Tuning an antibody against a bacterial IPT/TIG domain protein

The surface this antibody covers is a patchwork of strands, loops and a short stretch of helix. It offers an exposed strand backbone, a cluster of acidic side chains, a few aromatics and a proline-rich tail. It belongs to a bacterial IPT/TIG domain-containing protein, and the binder is an antibody Fv. All structures and binding effects described here are computed predictions, not measurements.

The target sequence: MLSALLLIACTAAPPTVDAVSPAEGQPGDAVKILGDQLVEGTTATLGGQPVDGLTVRGLTLMEGKVPAGLAPGPVELVVTAPDGQSARKAAAFEVKGAPKEEVPCGGDYTAYSAVATDQQVIKLDRFYKKPKESREVIELHFRDIEAIEYQARVMDDGAWCSAILIRMKDGGRYLFDDDHDVDLKDRAQEIAQGIGRGIDVLAEEPRPEPEAE

The starting Fv: VH: DVQLQESGPSLVKPSQTLSLTCSVTGDSIFIKIWSWIRKFPGNRLEYMGYVYFDGYARYNPSLKSRISITRDTSKNQYYLDLNSVTTEDTATYYCANRNLSYWGQGTLVTVSA VL: DIVLTQSPATLSVTPGNSVSLSCRASQSVSDWLHWYQQKSHESPRLLIKFVSESMSGIPSRFSGSGSGTDFTLSINSVETEDFGMYFCQQSKGSPYTFGGGTKLEIK

Backbone model:
């Protein structure tokens, strides 16, 4: 009862956390952190890793991306105010296992991809040369597809690559087609329209320009 | 190594359908899209359209509904059908891959009464 | 349609001299511009893709430059095997279009 006038007037309210939305996903996915007293300068971690690109959007919302380096499974959310006060939510986010890495223009296989509307599936018929010749057939039913993804970017080796990927509702992602010389954006849009799904443009980098003198 | 070979009639009468086949041999597993191009007398080249491995096709609007490009993947063959031809369709016809880095040797088709 | 205008229509040259072939687009094609060679009784051969990227096996005397609407194919020290037709082609817009060609002939 005493000293409340003296100390409480100088103390900021602690942050609180309500949820992460969506409550599950994989590294790189966009997330919203819902709570209160999320003041400018507030930081956040998922599973002990800093949330990427964190932006405070007001006292009740922060936005960012799921950090790399997380093992699949439930992870804790921790937010920390600039004054060092923190709030935690156990199992606030479920990290989904990453699907097999699909490397656009990686050269590991050739895919003869088809949209079979009469069967309501996308068919991937993949031919691998290494370690030995093999064939993999993957069928992706339209009802299990979340979105079509398109990207065009300069790869690590400097080559430009255009790619179409299929993002599944369960978090799986599959390379449909890729090309070093042909922009696949129009094809990606036609696939998305034809199967009744949206398209996400993940990157639209131009081809590298010739080096200036 | 990939080889493309056009085949079909060298003479077609006006109003008929011009039908050509492109046969593909060699390392064709790397080629997912097949194009048709024609060269008119006087050295004018026209990109006619293409077909994707799954049968999806896109055509030059100048050819509208006269053109059909199809495939039979079990035979490794790609087809051009051009309806209602006139003498103005006389040209050398080529098949090629998506980025036009592999070309067939071409076949001259004459449209004449 | 994007119109590609090639000039000159005919270029006469003595072997050993260098030449430049021009291609001008009616609107920007960025760097989606490619060059082909076609010799008598042969199919077109892709020489250079994306303005300046030489295809495998193309002699180093062939080079490309330009951007946007103005493009050049250069042949340093023309050899007798270089005579024939040269075409530019754009893949920025639909449909793909070709230039009218430049005939390179012996002077």
């Amino acid at each position: 009862m005493l000293s409340a006038l003296l100390l409480i007037a100088c103390t900021a309210a602690p942050p609180t956390v309500d949820a992460v939305s969506p409550a599950e996903g994989q590294p790189g996915d966009a997330v919203k952190i819902l709570g209160d007293q999320l003041v400018e300068g507030t930081t956040a971690t998922l599973g002990g890793q800093p949330v990427d690109g964190l932006t405070v959007r007001g006292l009740t919302l922060m936005e960012g991306k799921v950090p790399a380096g997380l093992a699949p499974g439930p992870v804790e959310l921790v937010v920390t105010a600039p004054d060092g006060q923190s709030a935690r939510k156990a199992a606030a986010f479920e990290v989904k296992g990453a699907p097999k890495e699909e490397v656009p223009c990686g050269g590991d296989y050739t895919a003869y991809s088809a949209v079979a509307t009469d069967q309501q599936v996308i068919k991937l018929d993949r031919f691998y040369k290494k370690p030995k010749e093999s064939r993999e057939v993957i069928e992706l039913h339209f009802r299990d597809i979340e979105a079509i993804e398109y990207q065009a970017r300069v790869m690590d080796d400097g080559a430009w690559c255009s790619a179409i990927l299929i993002r599944m509702k369960d978090g799986g992602r599959y390379l449909f087609d890729d090309d070093h010389d042909v922009d696949l954006k129009d094809r990606a849009q036609e696939i998305a329209q034809g199967i009744g799904r949206g398209i996400d443009v993940l990157a639209e980098e131009p081809r590298p320009e010739p080096e200036a003198e | 190594d990939v080889q493309l070979q056009e085949s079909g009639p060298s003479l077609v009468k006006p109003s008929q359908t011009l039908s050509l086949t492109c046969s593909v041999t060699g390392d064709s597993i790397f080629i997912k899209i097949w194009s048709w191009i024609r060269k008119f007398p006087g050295n004018r080249l026209e990109y006619m359209g293409y077909v994707y491995f799954d049968g999806y096709a896109r055509y030059n609007p100048s050819l509208k509904s006269r053109i059909s490009i199809t495939r039979d993947t079990s035979k490794n063959q790609y087809y051009l059908d051009l309806n209602s031809v006139t003498t103005e369709d006389t040209a050398t016809y080529y098949c090629a891959n998506r980025n036009l880095s592999y070309w067939g040797q071409g076949t001259l088709v004459t449209v004449s009464a | 349609d994007i119109v590609l205008t090639q000039s000159p229509a005919t270029l006469s040259v003595t072997p050993g001299n260098s030449v430049s072939l021009s291609c001008r687009a009616s609107q920007s094609v960025s760097d989606w511009l490619h060059w082909y060679q076609q010799k008598s009784h042969e199919s077109p051969r892709l020489l250079i893709k994306f303005v300046s990227e030489s295809m495998s096996g193309i002699p180093s005397r062939f080079s490309g430059s330009g951007s946007g609407t103005d493009f050049t194919l250069s042949i340093n020290s023309v050899e007798t095997e270089d005579f024939g037709m040269y075409f530019c082609q754009q893949s920025k817009g639909s449909p793909y279009t070709f230039g009218g060609g430049t005939k390179l002939e012996i002077k």

Heavy-chain residues carry the prefix H:, light-chain residues carry L:, and unprefixed residues belong to the target. Numbering runs sequentially along each chain, without an antibody numbering scheme.

In the starting model, CDR-H1 lies along the strand bearing Y112, and CDR-H2 reaches toward the helix with R187 and E190. CDR-H3 faces the acidic stretch from D177 to D181, while the light chain meets W160, D181 and R207. Each mutant is built on the running best and compared with it, beginning with this design.

The first mutant, H:K32R in CDR-H1, is predicted to bind worse. The lysine forms a salt bridge with D177, whereas with arginine the complex cannot be placed reliably. Both are positive, so the site may suit lysine's compact amine better than a broad guanidinium group.

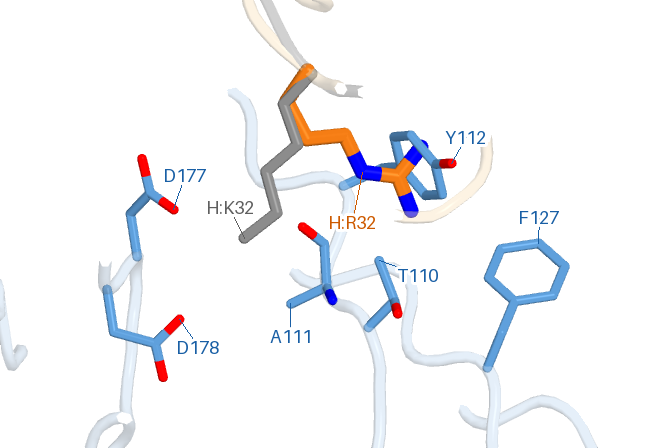
H:K32R overlaid on the earlier pose near Y112, D177 and D178, with the old side chain gray, the new one orange and target residues blue. Throughout, dashed lines are the polar contacts of just the one model drawn; the text goes by what most predictions agree on, which may be fewer bonds.

L:F50R, in CDR-L2, underperforms in silico. The phenylalanine rests against both D181 and R207. Arginine could pair with the first but would repel the second, although the mutant gives no trustworthy model in which to check this.

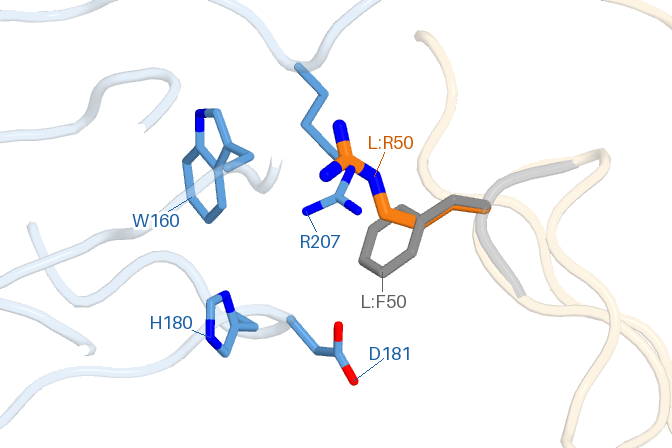
L:F50R overlaid on the earlier pose, with W160, H180, D181 and R207.

At the same position, L:F50L is predicted to be damaging. Leucine keeps the hydrophobic character, yet the binding mode again becomes uncertain. A flat ring may fit against D181 and R207 in a way that a branched side chain cannot.

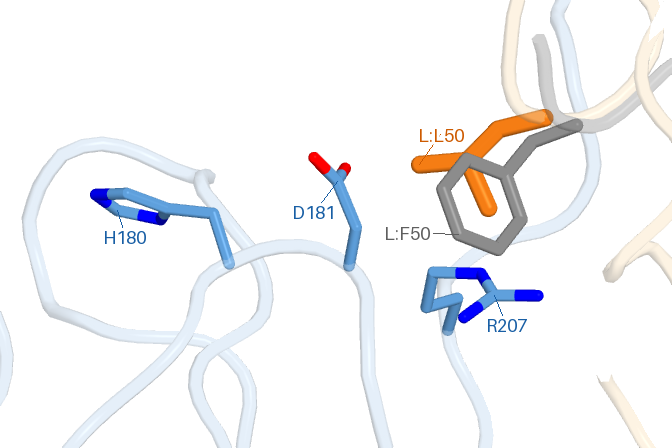
L:F50L beside H180, D181 and R207.

The CDR-H2 pair H:D54Y and H:Y56L is inferior by the score. H:D54 touches A114, hydrogen-bonds to the V115 backbone and forms a salt bridge with R187. H:Y56 lies against R187 and E190 and hydrogen-bonds to the latter. The mutant has no dependable pose. Losing a carboxylate and a well-placed hydroxyl is a plausible cause, but the blame cannot be divided between the substitutions. The starting design is still the running best.

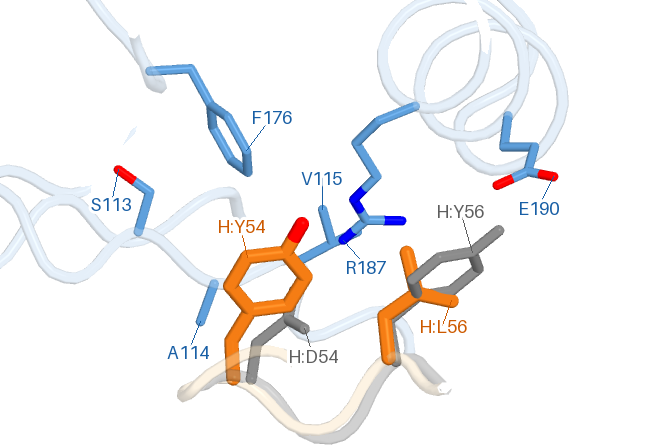
H:D54Y and H:Y56L overlaid on the earlier pose, with A114, V115, R187 and E190.

H:I33Q, in CDR-H1, is predicted to bind far better. Neither the isoleucine nor the glutamine makes a lasting contact with the target. Nearby, H:I29 even loses its packing against Y112 and F127, and H:F30 leaves K129. The contacts do not explain the gain, which might come from a change in how the loop sits. This mutant becomes the running best.

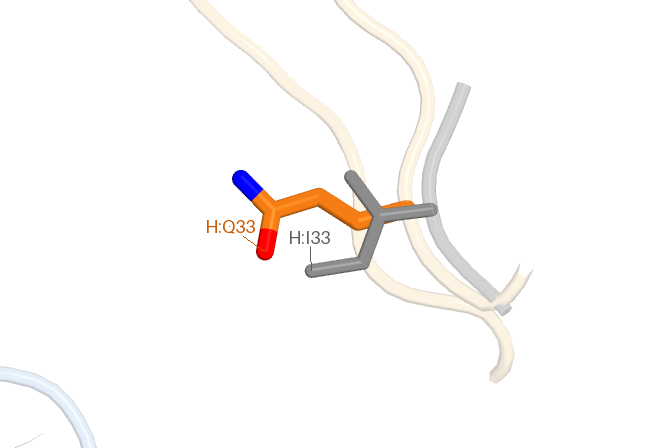
H:I33Q, with no target residue near enough to be drawn.

L:F50R, now on the H:I33Q background, is predicted to destabilize the complex. This time there is a model to inspect. In place of the ring's packing, arginine makes a salt bridge with D181 and a hydrogen bond to the H180 backbone, and H:F30 regains K129. However, the arginine also lies against R207, putting two positive charges together. Repulsion and the missing ring probably outweigh the new bonds.

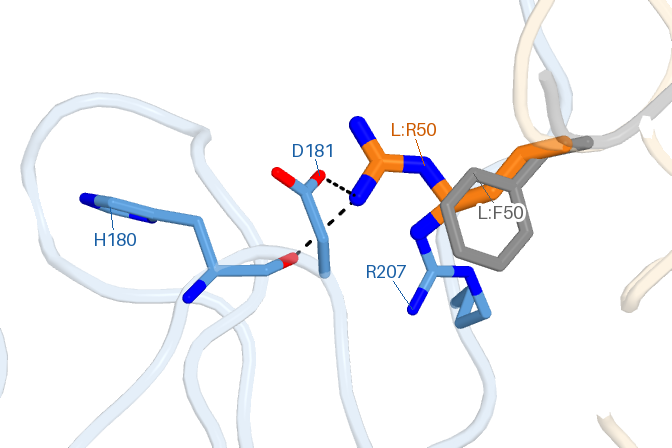
L:F50R among H180, D181 and R207.

Combining H:R98S and H:N99D in CDR-H3 is predicted to be severely damaging. H:R98 forms salt bridges with D177 and D179 and leans on V182, while H:N99 hydrogen-bonds to D181. No convincing complex emerges for the mutant. Together the substitutions remove a positive charge and add a negative one opposite an acidic patch, a likely mismatch, though their separate shares are unknown.

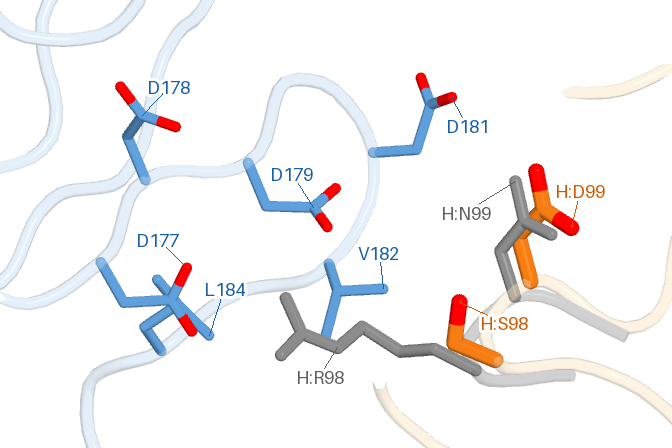
H:R98S and H:N99D facing D177, D179, D181 and V182.

H:F53Y together with H:R98Y underperforms by a wide margin in silico. H:F53, in CDR-H2, sits against Y112, and its substitution adds only a hydroxyl. Tyrosine at H:98 cannot supply the arginine's two salt bridges. That makes H:R98Y the likelier culprit, but the mutant's placement is unresolved and H:F53Y is not tested alone.

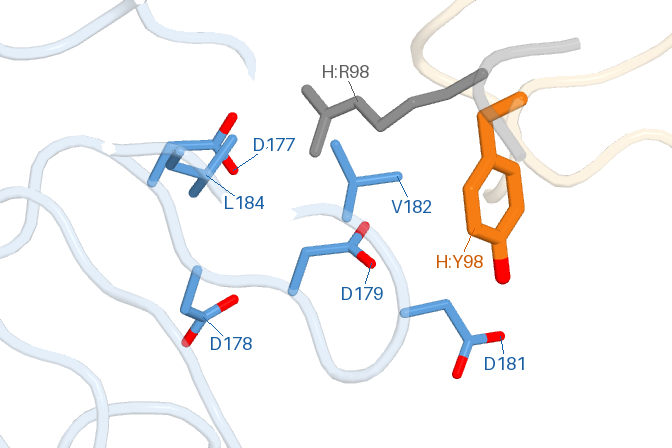
H:R98Y near D177, D179, V182 and L184.

H:R98K on its own is predicted to bind far worse. Lysine preserves the charge that faces D177 and D179, and still the model cannot settle on a pose. The site appears to need arginine's longer reach and forked tip, which can engage two carboxylates at once. Serine and tyrosine lack those features too.

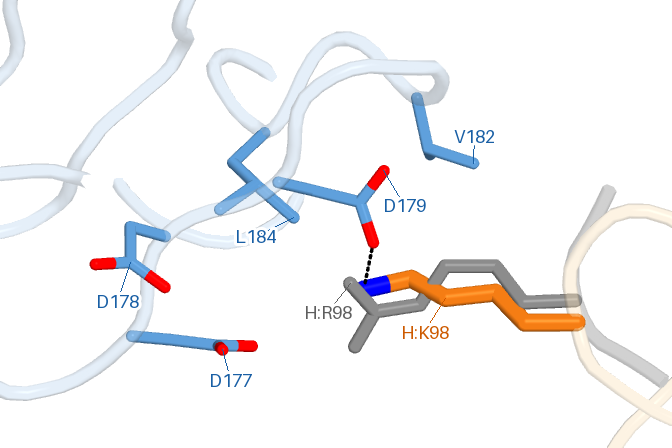
H:R98K beside D177, D179 and V182.

L:F50M is inferior to the running best by the score. Methionine touches D181 and R207 just as phenylalanine does, and H:I29 recovers its packing with Y112, so no lost contact accounts for the drop. With arginine, leucine and methionine all falling short, the simplest inference is that this spot prefers a rigid aromatic face.

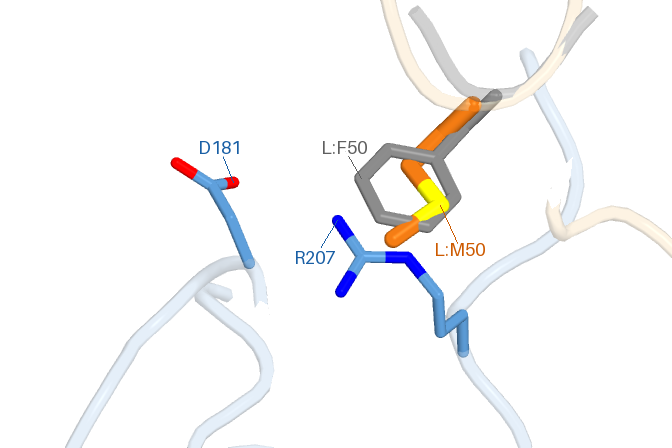
L:F50M with D181 and R207.

L:D31N, in CDR-L1, is predicted to stabilize the complex. In the running best, the aspartate merely rests against R207. Asparagine instead hydrogen-bonds to the P208 backbone and touches P210, while over in the heavy chain H:I29 gains contact with T110, Y112 and F127. An amide can donate a hydrogen bond to a backbone carbonyl, which a carboxylate cannot, and this may be why it suits the proline-rich tail. L:D31N joins H:I33Q in the running best.

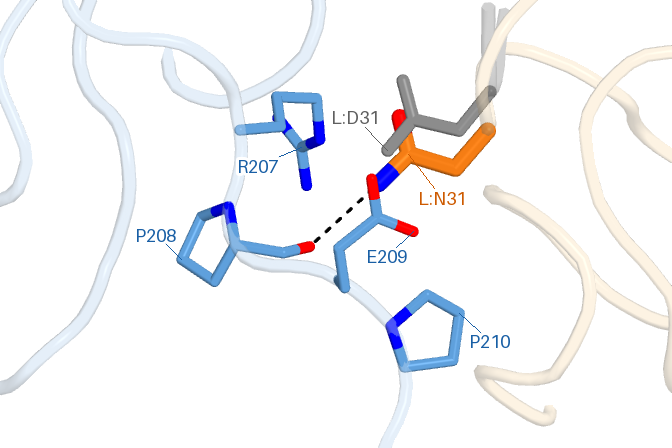
L:D31N alongside R207, P208, E209 and P210.

H:I29F, in CDR-H1, is predicted to be tolerated, scoring about level. Isoleucine nestles against T110, Y112 and F127. Phenylalanine keeps only F127 of these, along with the backbone hydrogen bond to Y112. Elsewhere, L:S52 replaces L:N31 against P210, and H:R98 loses both salt bridges. That last change carries no net penalty, a caution against reading too much into any single modelled contact. The substitution is not kept.

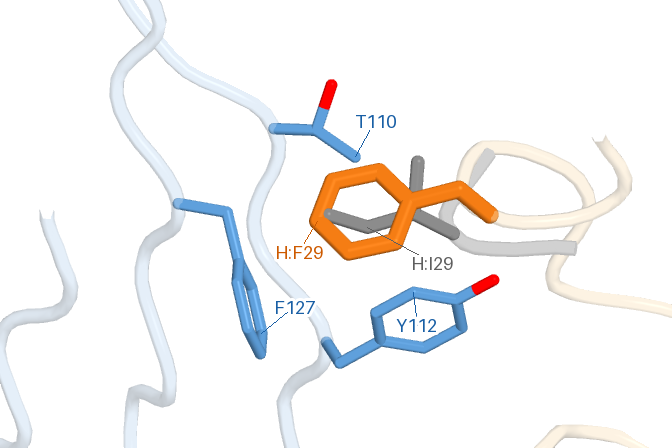
H:I29F next to T110, Y112 and F127.

H:I29V makes little difference in silico. The smaller valine gives up all three side-chain contacts but retains the backbone bond to Y112. H:F30 picks up T110 and K129, and H:Y52 meets R187, while the light chain loses some packing with R207 and P210. All three residues tried at H:29 share the backbone bond, which suggests it matters more than side-chain size. Isoleucine stays.

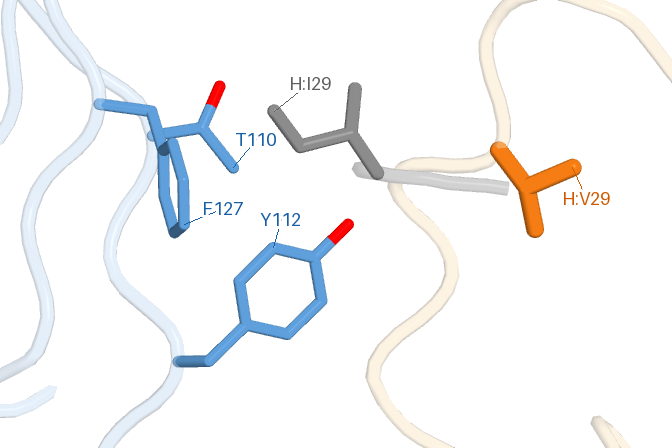
H:I29V with T110, Y112 and F127.

The framework substitution L:K49Y is predicted to destabilize the complex greatly. The lysine lies against D181 and forms a salt bridge with it, and the tyrosine mutant yields no reliable arrangement. A bulky neutral ring presumably leaves that aspartate without its countercharge. Framework residues can be part of the binding surface too.

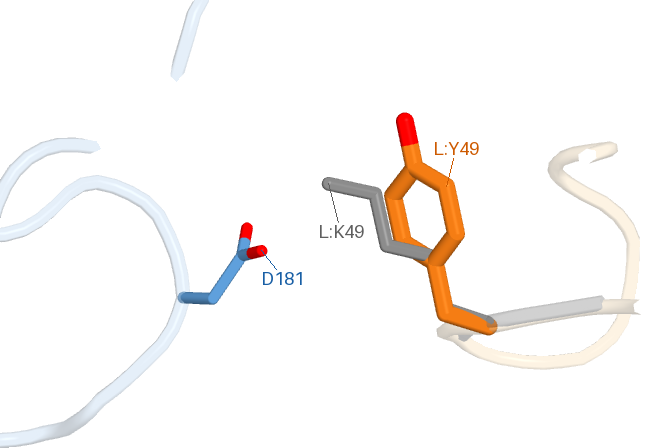
L:K49Y overlaid on the earlier pose, near D181.

H:W34S with H:R58K outperforms the running best in silico. Neither tryptophan nor serine at H:34, in CDR-H1, holds a contact with the target. In CDR-H2, H:R58 lies against D186 and forms a salt bridge with it, whereas the lysine pairs with E190, one helical turn along. Meanwhile H:S28 loses its backbone bond to Y112, L:N31 its packing with P210, and L:W32 its contact with R207. The gain could come from the relocated salt bridge or from removing a bulky tryptophan, and neither is tested alone. Both substitutions are carried forward.

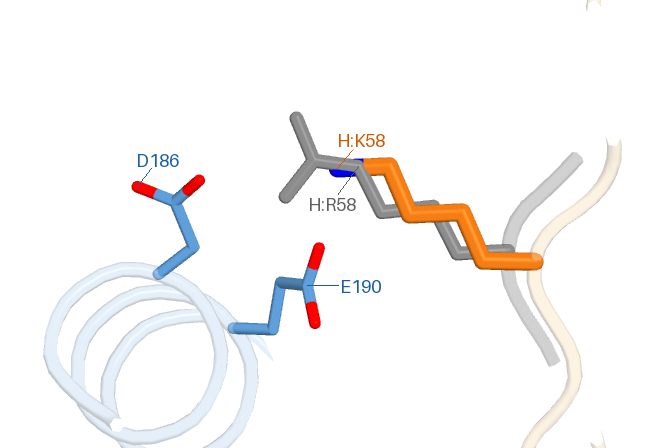
H:R58K beside D186 and E190.

H:N99L, in CDR-H3, is predicted to bind worse. Asparagine hydrogen-bonds to D181, while the similarly sized leucine can only press against it. A nonpolar group covering a carboxylate is probably a poor exchange for a hydrogen-bond donor, and the asparagine stays.

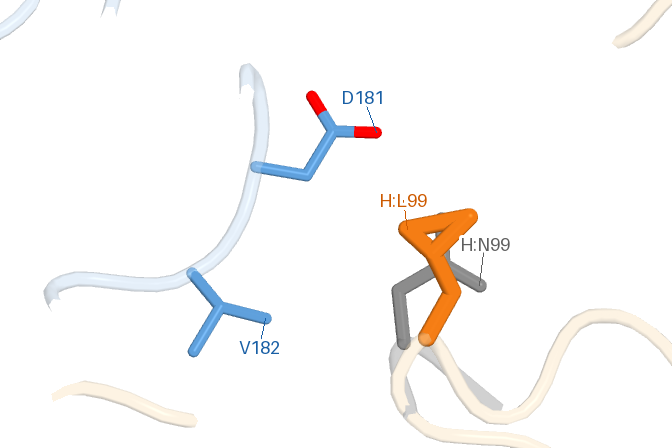
H:N99L near D181 and V182.

The best design overall carries H:I33Q, H:W34S, H:R58K and L:D31N. It is predicted to bind far better than the start, and its interface is modelled with confidence.

The final Fv: VH: DVQLQESGPSLVKPSQTLSLTCSVTGDSIFIKQSSWIRKFPGNRLEYMGYVYFDGYAKYNPSLKSRISITRDTSKNQYYLDLNSVTTEDTATYYCANRNLSYWGQGTLVTVSA VL: DIVLTQSPATLSVTPGNSVSLSCRASQSVSNWLHWYQQKSHESPRLLIKFVSESMSGIPSRFSGSGSGTDFTLSINSVETEDFGMYFCQQSKGSPYTFGGGTKLEIK

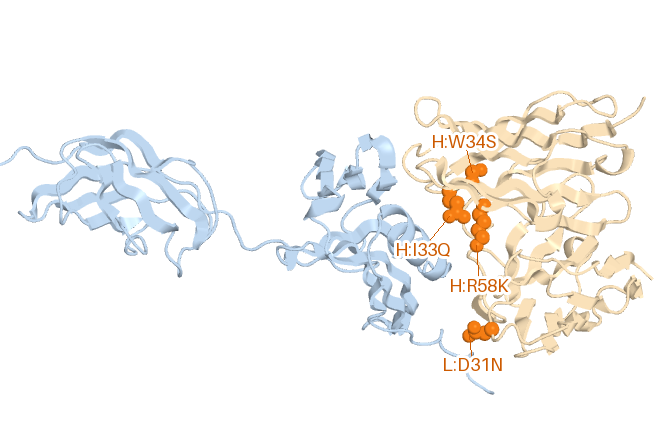
The whole final complex, with the target pale blue, the binder pale orange and side chains that differ from the start as orange spheres.

So what does this target want? The predictions favor positive charges and hydrogen-bond donors of the right shape across its acidic stretch: arginine at H:98 for D177 and D179, lysine at H:32 for D177 and D178, and lysine at L:49 with asparagine at H:99 for D181. They favor phenylalanine at L:50, against D181 and R207, and a neutral amide at L:31, which in the final model bonds to the backbone of R207 and P208.

On the helix side, the favored design keeps aspartate at H:54 for R187 and tyrosine at H:56 for E190, and adds lysine at H:58, though the evidence for these comes only from paired substitutions. Along the strand, H:I29 and H:F30 bond to Y112 through their backbones, and H:29 accepts hydrophobic side chains of different sizes. Just off the interface, glutamine is strongly favored over isoleucine at H:33, and serine at H:34 is favored in combination with H:K58.

The predictions argue against swapping lysine and arginine at H:32 or H:98, replacing the L:50 ring with an aliphatic or positive side chain, and trading the polar partners of D181 for leucine or tyrosine.